Designing an antibody against a PIN domain nuclease

An aspartate in a surface loop, flanked by a leucine and an isoleucine, marks the site studied here. It belongs to the PIN domain nuclease of an Asticcacaulis taihuensis toxin-antitoxin system, and the binder is an antibody Fv. All structures and outcomes below are computed, not measured.

Target sequence: MSAILDASAILALLLKEPGSEMVATWLGEAAISSVNMAEVYSKCADRGLDPSDVKGLFAGLGVEVLSFSDRHAMVTGQLRAQTRSQGLSLGDRACLATGMVEKRRVITADRVWLTLGLDIEITSIR

Starting design: VH: QVQLQQPGSELVRPGASVKLSCKASGYSFTLLAFHWVKQRPGQGLEWIGNIRVWIEDTNYNEKFKRKATLTVDTSSNTAYMELSSLTSEDSAVYFCTVRKMEYWGQGTSVTVSS VL: DVVMTQTPLSLPVSLGDQASISCRSSQSLVEPDGENMLHWYLQKPGQSPKLLIYKASNLASGVPDRFSGSGSGTDFTLKISRVEAEDLGVYFCSQDFQEPHTFGGGTKLEIK

In silico complex, binder last:
């Protein structure tokens, strides 16, 4: 029951958006890439939230932040061709690559990821 | 769509080894996880194990850990399974399959002659 | 290991009949997101298995809508609303909930 969360899944928890209850079922064995954690901080900054408050809220979730290694970067690059037509960002590919390298399912709010045809399990919270 | 090409048959002697190939095309090879499945005549399907190309990580069914070895060659877009110490129990059709076992090769029929 | 039990072993039918095949797992196949990690395949003579239904109830691409899957947890059913000649063969259920991945013993759909 191990999962990698994209930024949208974490934001759903922090902002109590639709699907937050589903994300909550994965807590305790969940992780997020540091790349996607940077995206979370950026989106919260756009909403005027103090970074220290965001850090405090996030710390309460028990979600591990994984360092983004060269191996993660290589797989992120390899995903480019398979994901270009769906418009996935570098951060989206970093999340998927983290799931592939860590051998964990990926949790997202974006249903487009279900159509990618990748050899990992992807769960959409919406 | 991804296509998997396997040789049709192999005739081998007891005690020998055989290396079965599975060549992939029509999809990015490094994004594939190859699963191998055994089917004996009149028997069901058995999962042997898998290999994830992007990290070359292998996982085996315990029943096959000492029988099968899974490898990949990215320069030829080919996955391999080596079966060792062959006996008549190893006579079967062996499939490779990818994309969460959605796309299957045609299978290789291995016959271990007595 | 998760044991997958299919019934019946053989299912003789006339063309146009409805067919129903059962698969029971020795443990629940439900993931935390509510999805059942149970899949159905058809294997025709001399061919490889072809995916029909994934995650209990979703039709694979190109599969006619006379096929349907249902069930949850440990009990699953594949139905064919009107059997055609191309549907004959052996049906397998499978699970990828945990390793080793396992298959049911098969159900042969054949003409009376």
């Amino acid at each position: 029951m191990s999962a990698i969360l994209d930024a949208s899944a974490i934001l759903a928890l922090l902002l109590k958006e639709p699907g937050s209850e589903m994300v909550a079922t994965w807590l305790g064995e969940a992780a997020i890439s540091s790349v996607n954690m940077a995206e979370v901080y950026s989106k919260c900054a756009d909403r005027g939230l103090d970074p220290s408050d965001v850090k405090g809220l996030f710390a309460g979730l028990g979600v591990e932040v994984l360092s983004f290694s060269d191996r993660h970067a290589m797989v992120t690059g390899q995903l480019r061709a398979q994901t270009r037509s769906q418009g996935l960002s570098l951060g989206d590919r970093a999340c998927l690559a983290t799931g592939m390298v860590e051998k964990r399912r990926v949790i997202t709010a974006d249903r487009v990821w279900l159509t990618l045809g990748l050899d990992i399990e992807i769960t959409s919270i919406r | 769509q991804v296509q998997l090409q396997q040789p049709g048959s192999e005739l081998v002697r007891p005690g020998a080894s055989v290396k079965l190939s599975c060549k992939a095309s029509g999809y990015s090879f490094t994004l594939l996880a190859f699963h191998w499945v055994k089917q004996r005549p009149g028997q069901g399907l058995e999962w042997i194990g898998n290999i994830r190309v992007w990290i070359e990580d292998t996982n085996y069914n315990e029943k096959f850990k000492r029988k099968a070895t899974l490898t990949v060659d990215t320069s030829s877009n080919t996955a391999y399974m080596e079966l060792s110490s062959l006996t008549s129990e190893d006579s079967a059709v062996y499939f490779c399959t990818v994309r969460k076992m959605e796309y299957w090769g045609q299978g290789t029929s291995v016959t271990v002659s007595s | 290991d998760v044991v997958m039990t299919q019934t019946p072993l053989s299912l003789p039918v006339s063309l146009g009949d409805q067919a129903s095949i059962s698969c029971r797992s020795s443990q629940s196949l439900v993931e935390p997101d509510g999805e059942n990690m149970l899949h159905w395949y058809l294997q025709k003579p001399g061919q490889s298995p072809k995916l029909l239904i994934y995650k209990a109830s979703n039709l694979a691409s190109g599969v006619p809508d006379r096929f349907s899957g249902s069930g949850s947890g440990t009990d699953f059913t594949l139905k064919i609303s009107r059997v055609e000649a191309e549907d004959l063969g052996v049906y397998f259920c499978s699970q990828d909930f945990q390793e080793p991945h396992t298959f049911g013993g098969g159900t042969k759909l054949e003409i009376k």

Numbering runs sequentially along each chain. Binder residues carry HC or LC for heavy or light chain, and unprefixed residues, such as that aspartate, D119, are the target's. Each candidate is built on and compared with the incumbent, the best design so far.

Candidate 1. Weaker or stronger: the binder with HC I55D? Prediction: Much weaker. In CDR-H2, HC I55 rests against R71, V101 and K103, whereas aspartate only grazes R71. Despite the positive charges nearby, this spot seems to need a nonpolar side chain that covers the valine and the carbon stems of its neighbours. The starting design remains the incumbent.

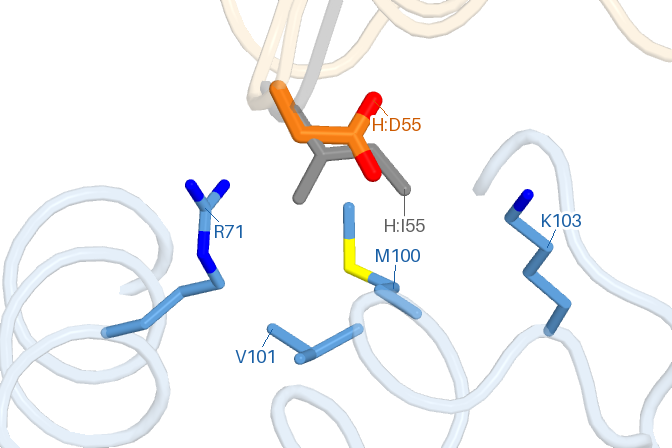
HC I55D, old side chain gray and new orange, with target residues R71, M100, V101 and K103 in blue. Dashes in these pictures mark polar contacts in a single prediction; only those that persist from model to model count as bonds in the text.

Candidate 2. What's the likely effect of HC Y27Q, HC T30N and HC W54K together? Prediction: Likely a large loss in binding. In CDR-H1, HC Y27 contacts Q82 and hydrogen-bonds to the G117 backbone, while HC T30 brushes Q78. In CDR-H2, HC W54 covers V75, M100 and D119 and hydrogen-bonds to the M100 backbone. The candidate cannot be placed reliably on the target and is dropped. Lysine on a largely nonpolar patch is a plausible cause, but no replacement is isolated here.

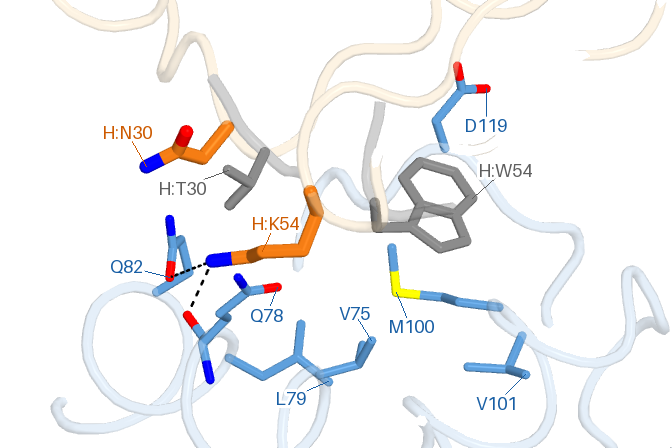
HC W54K and HC T30N, with target residues including V75, Q78, M100 and D119.

Candidate 3. Is HC T30N alone enhancing, neutral or detrimental to affinity? Prediction: Neutral. Asparagine lies more fully against Q78 than threonine does, to no evident benefit, so threonine stays. This suggests that the previous loss involves the other replacements.

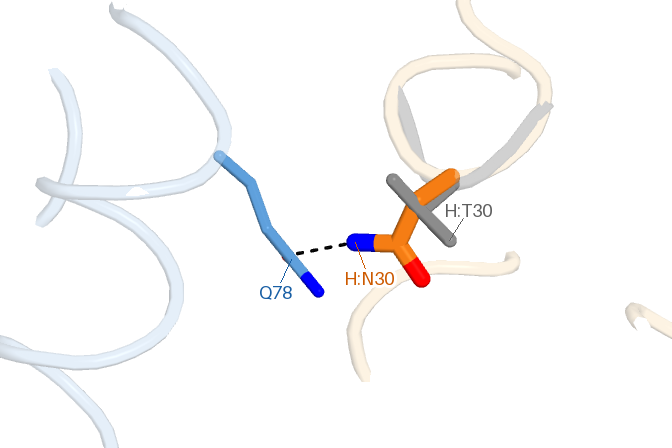
HC T30N beside target residue Q78.

Candidate 4. Does HC L31G make binding weaker or stronger? Prediction: Much weaker. This CDR-H1 leucine nestles among Q78, L79, Q82 and M100. Glycine gives up that packing and forms a backbone hydrogen bond with D119. Elsewhere, HC W54 trades V75 for I120, HC I55 loses its packing with R71, and HC K100 loses its salt bridge to E121. The leucine appears to seat the wider interface, and it stays.

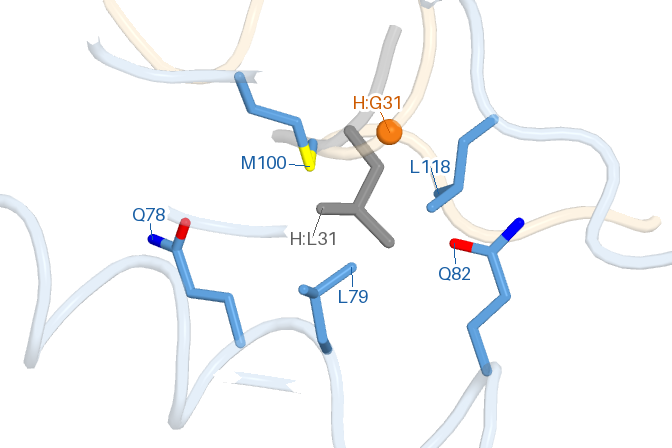
HC L31G with target residues Q78, L79, Q82, M100 and L118.

Candidate 5. What is HC L31K likely to do? Prediction: Likely a large loss in binding. No dependable bound arrangement emerges, and the incumbent stands. Taken with glycine, lysine suggests that the surface around L79 and M100 needs nonpolar bulk, which a long, charged side chain supplies poorly.

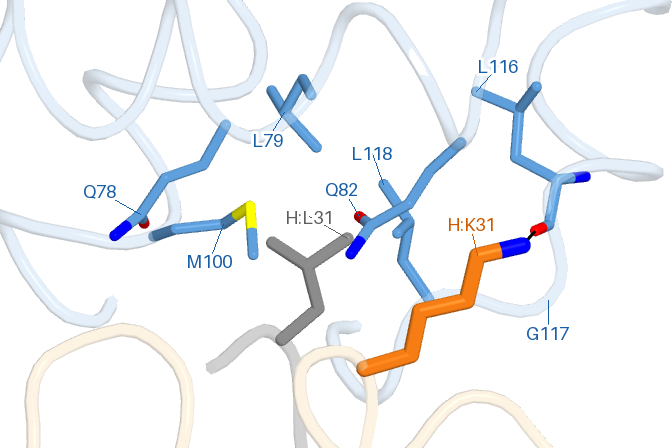
HC L31K with target residues including Q78, L79, Q82 and M100.

Candidate 6. How would you classify HC R52S, HC D57R and HC R99S together: enhancing, neutral or detrimental? Prediction: Strongly detrimental. HC S52 loses the arginine's contact with K103. HC R57 still touches K103 and hydrogen-bonds to the V101 backbone, but forfeits the aspartate's salt bridge to K103. In CDR-H3, HC S99 keeps its backbone bond to D119 and releases G117. New hydrogen bonds form elsewhere, but HC I55 leaves K103, and LC D33 loses its bonds to R105 and T123. Charge reversal beside K103 may contribute, though the effects cannot be separated. None of the replacements is kept.

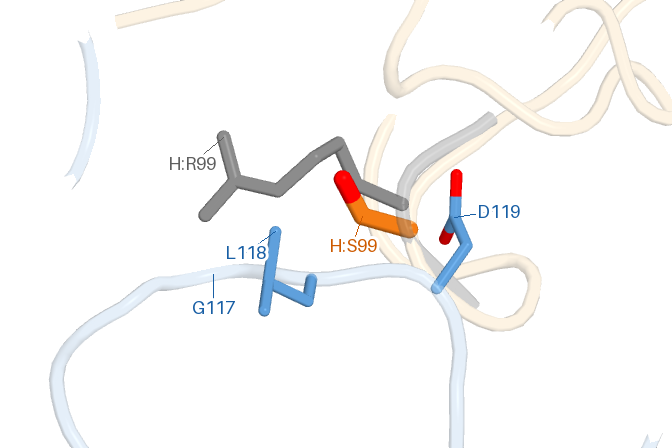
HC R99S with target residues G117, L118 and D119.

Candidate 7. Weaker or stronger with HC W54Y? Prediction: Neither. Tyrosine still lies against M100, giving up V75 and the bond to the M100 backbone while gaining a hydrogen bond to D119. Either aromatic ring seems able to serve this patch. The incumbent keeps tryptophan.

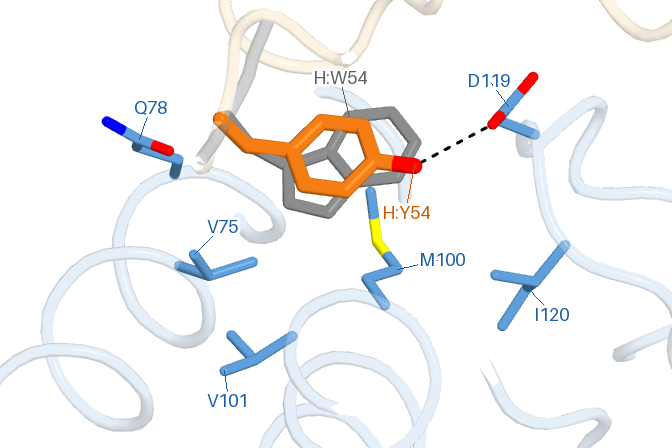
HC W54Y with target residues including V75, M100 and D119.

Candidate 8. What's the likely effect of HC D57W? Prediction: Likely a large loss in binding. Both side chains touch K103 from CDR-H2, but only aspartate forms a salt bridge. As in candidate 6, removing the negative charge accompanies a steep decline, so the charge pairing probably matters. Aspartate stays.

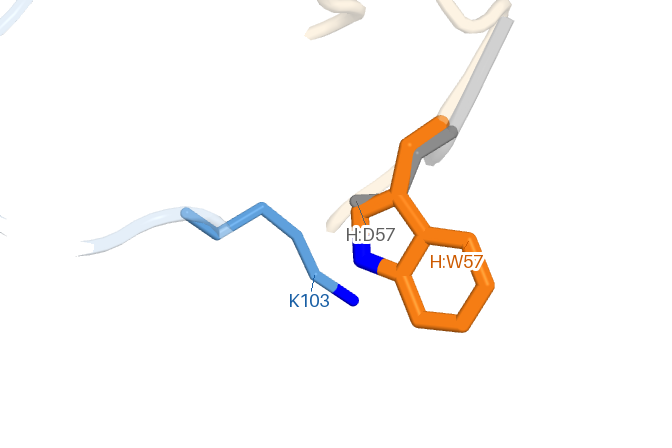
HC D57W beside target residue K103.

Candidate 9. Is HC I55A enhancing, neutral or detrimental? Prediction: Detrimental. Alanine scarcely reaches R71 and loses V101 and K103, so isoleucine stays. The loss is milder than with aspartate, perhaps because alanine removes packing without also bringing a charge near the valine.

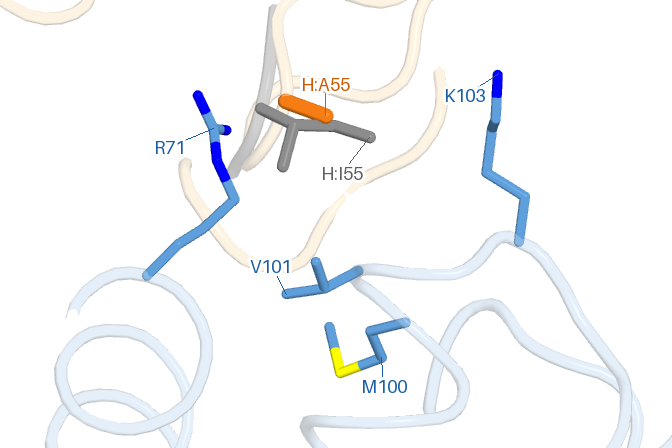
HC I55A with target residues R71, M100, V101 and K103.

Candidate 10. Weaker or stronger: the binder with HC Y27K, LC D33Q and LC K55R? Prediction: Weaker. HC K27 lets go of Q82 and G117. In CDR-L1, LC Q33 lies against M22 and W26 but lacks the aspartate's salt bridge to R105 and hydrogen bond to T123. In CDR-L2, LC R55 loses the lysine's salt bridge to E121, and LC M37 also parts from E121. Any of these losses could contribute, and the incumbent stands.

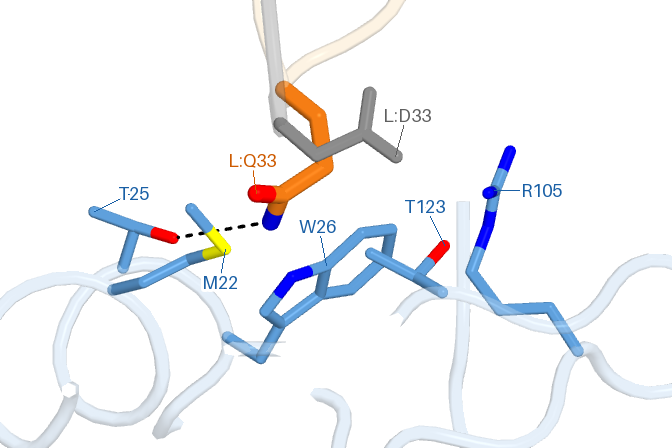
LC D33Q with target residues M22, T25, W26, R105 and T123.

Candidate 11. What is HC K100L likely to do? Prediction: Likely a gain in binding. This CDR-H3 lysine pairs with E121 and hydrogen-bonds to the I120 backbone. Leucine surrenders those bonds, keeps its own backbone bond to D119, and settles against D119, I120 and E121. Meanwhile, LC E35 replaces LC D33 in pairing with R105, and LC D33 loses its bond to T123. Close packing may be worth more here than a charge that must shed water to bind. This candidate becomes the incumbent.

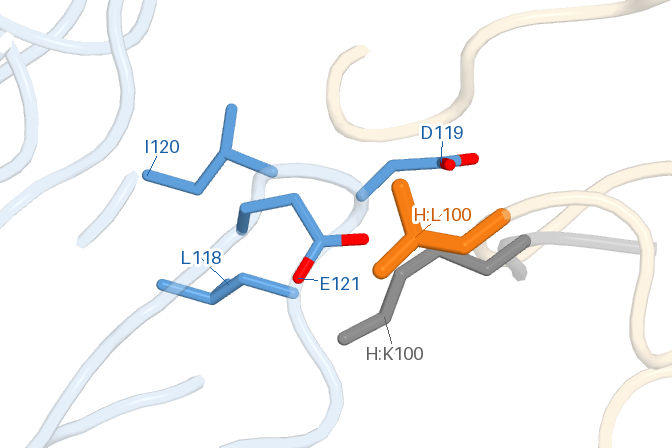
HC K100L with target residues L118, D119, I120 and E121.

Candidate 12. How would you classify HC A33L: enhancing, neutral or detrimental? Prediction: Neutral. At this CDR-H1 position, both residues touch D119 and hydrogen-bond to it through their backbone. The larger side chain finds no new partner, which may explain the indifference. Alanine stays.

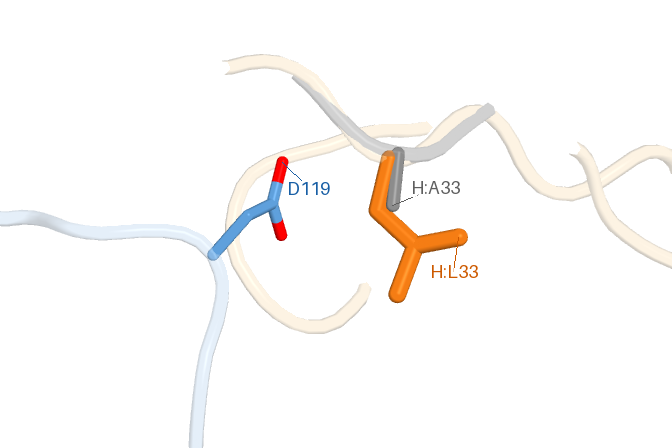
HC A33L beside target residue D119.

Candidate 13. Does LC D33G make binding weaker or stronger? Prediction: Stronger. In the incumbent, this aspartate lies against M22 and W26, no longer paired with R105. Glycine instead makes a backbone hydrogen bond to T25, and HC W54 gains contact with I120. Removing an unpaired charge from nonpolar surroundings may help, as may a closer backbone approach than aspartate or glutamine allows. The replacement joins HC K100L in the incumbent.

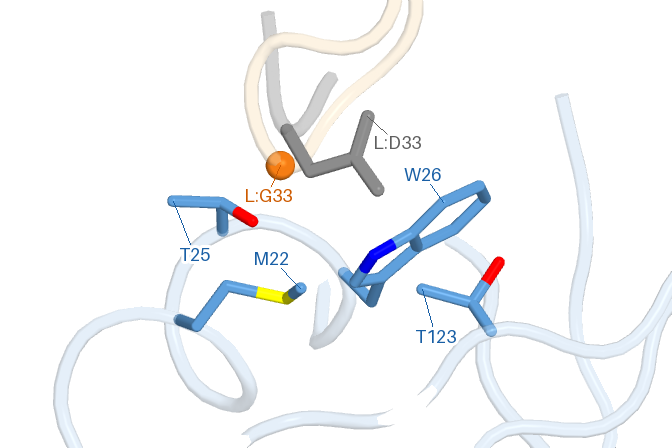
LC D33G with target residues M22, T25, W26 and T123.

Candidate 14. What's the likely effect of HC I55F? Prediction: Likely a large loss in binding. The candidate has no reliable placement, so its contacts are unknown. The ring may be too large for the space by R71, V101 and K103, just as alanine seems too small and aspartate too polar. Isoleucine stays.

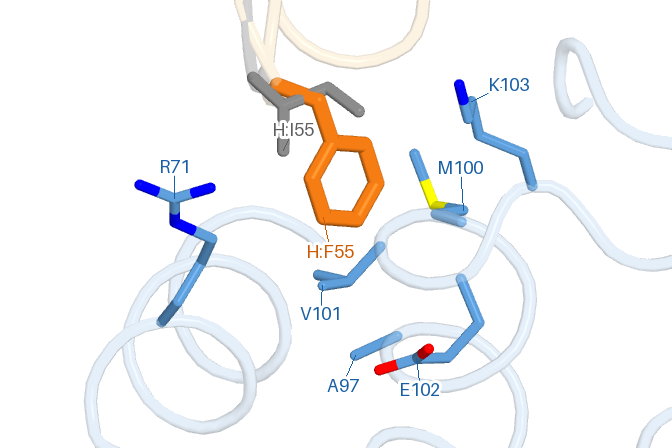
HC I55F laid onto the earlier design's pose, with target residues including R71, V101 and K103.

Candidate 15. Is HC T30A enhancing, neutral or detrimental? Prediction: Neutral. Alanine, like threonine, only skims Q78. With asparagine also tolerated, the position appears peripheral. The incumbent is unchanged.

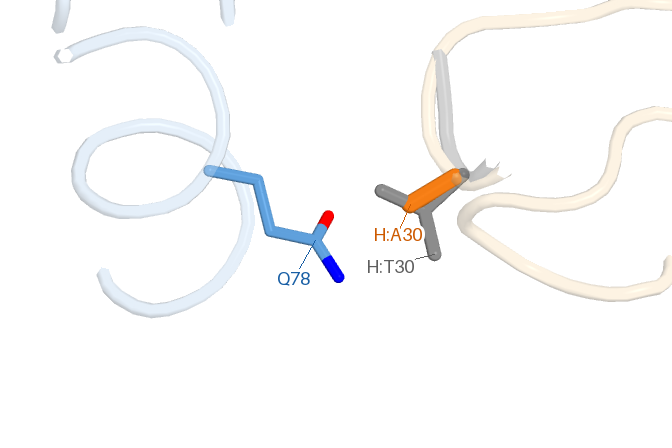
HC T30A beside target residue Q78.

Candidate 16. Weaker or stronger with HC Y27Q, HC R99L and LC E31L? Prediction: Stronger. HC Q27 preserves the tyrosine's contacts with Q82 and G117. HC L99 leaves G117 to lie against L118 and D119, keeping its backbone bond to D119, while HC L100 stops packing against that aspartate. In CDR-L1, LC L31 trades contact with M1 and a salt bridge to R105 for packing against W26 and R105. Added nonpolar contact may explain the gain, but no single replacement can take the credit. All three are kept.

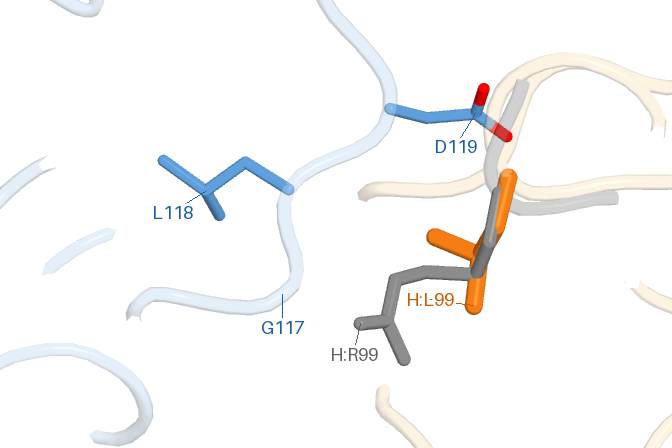
HC R99L with target residues G117, L118 and D119.

Candidate 16 is the best design overall. It carries HC Y27Q, HC R99L, HC K100L, LC E31L and LC D33G, has a confidently modelled interface, and is predicted to bind far better than the start.

Final design: VH: QVQLQQPGSELVRPGASVKLSCKASGQSFTLLAFHWVKQRPGQGLEWIGNIRVWIEDTNYNEKFKRKATLTVDTSSNTAYMELSSLTSEDSAVYFCTVLLMEYWGQGTSVTVSS VL: DVVMTQTPLSLPVSLGDQASISCRSSQSLVLPGGENMLHWYLQKPGQSPKLLIYKASNLASGVPDRFSGSGSGTDFTLKISRVEAEDLGVYFCSQDFQEPHTFGGGTKLEIK

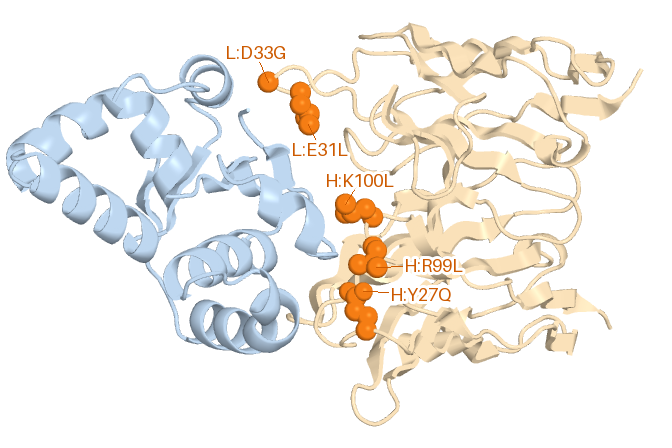
The final complex, target pale blue and binder pale orange, with side chains that differ from the start as orange spheres.

What does this target want? Along the loop from L118 to E121, the predictions favor backbone hydrogen bonds to D119 from HC 33, HC 99 and HC 100, with leucine packing at HC 100. Leucines at HC 99 and LC 31 and glutamine at HC 27 are supported only as a group. Beside T25, glycine is favored at LC 33, at least once LC E35 pairs with R105.

Against the helices and neighbouring K103, the predictions favor leucine at HC 31, an aromatic ring at HC 54, a medium-sized nonpolar side chain at HC 55 and a negative charge at HC 57. HC 30 and HC 33 tolerate the replacements tried. The choices to avoid, on these predictions, are glycine or lysine at HC 31, a tiny, acidic or bulky aromatic residue at HC 55, and loss of the salt bridge between HC D57 and K103.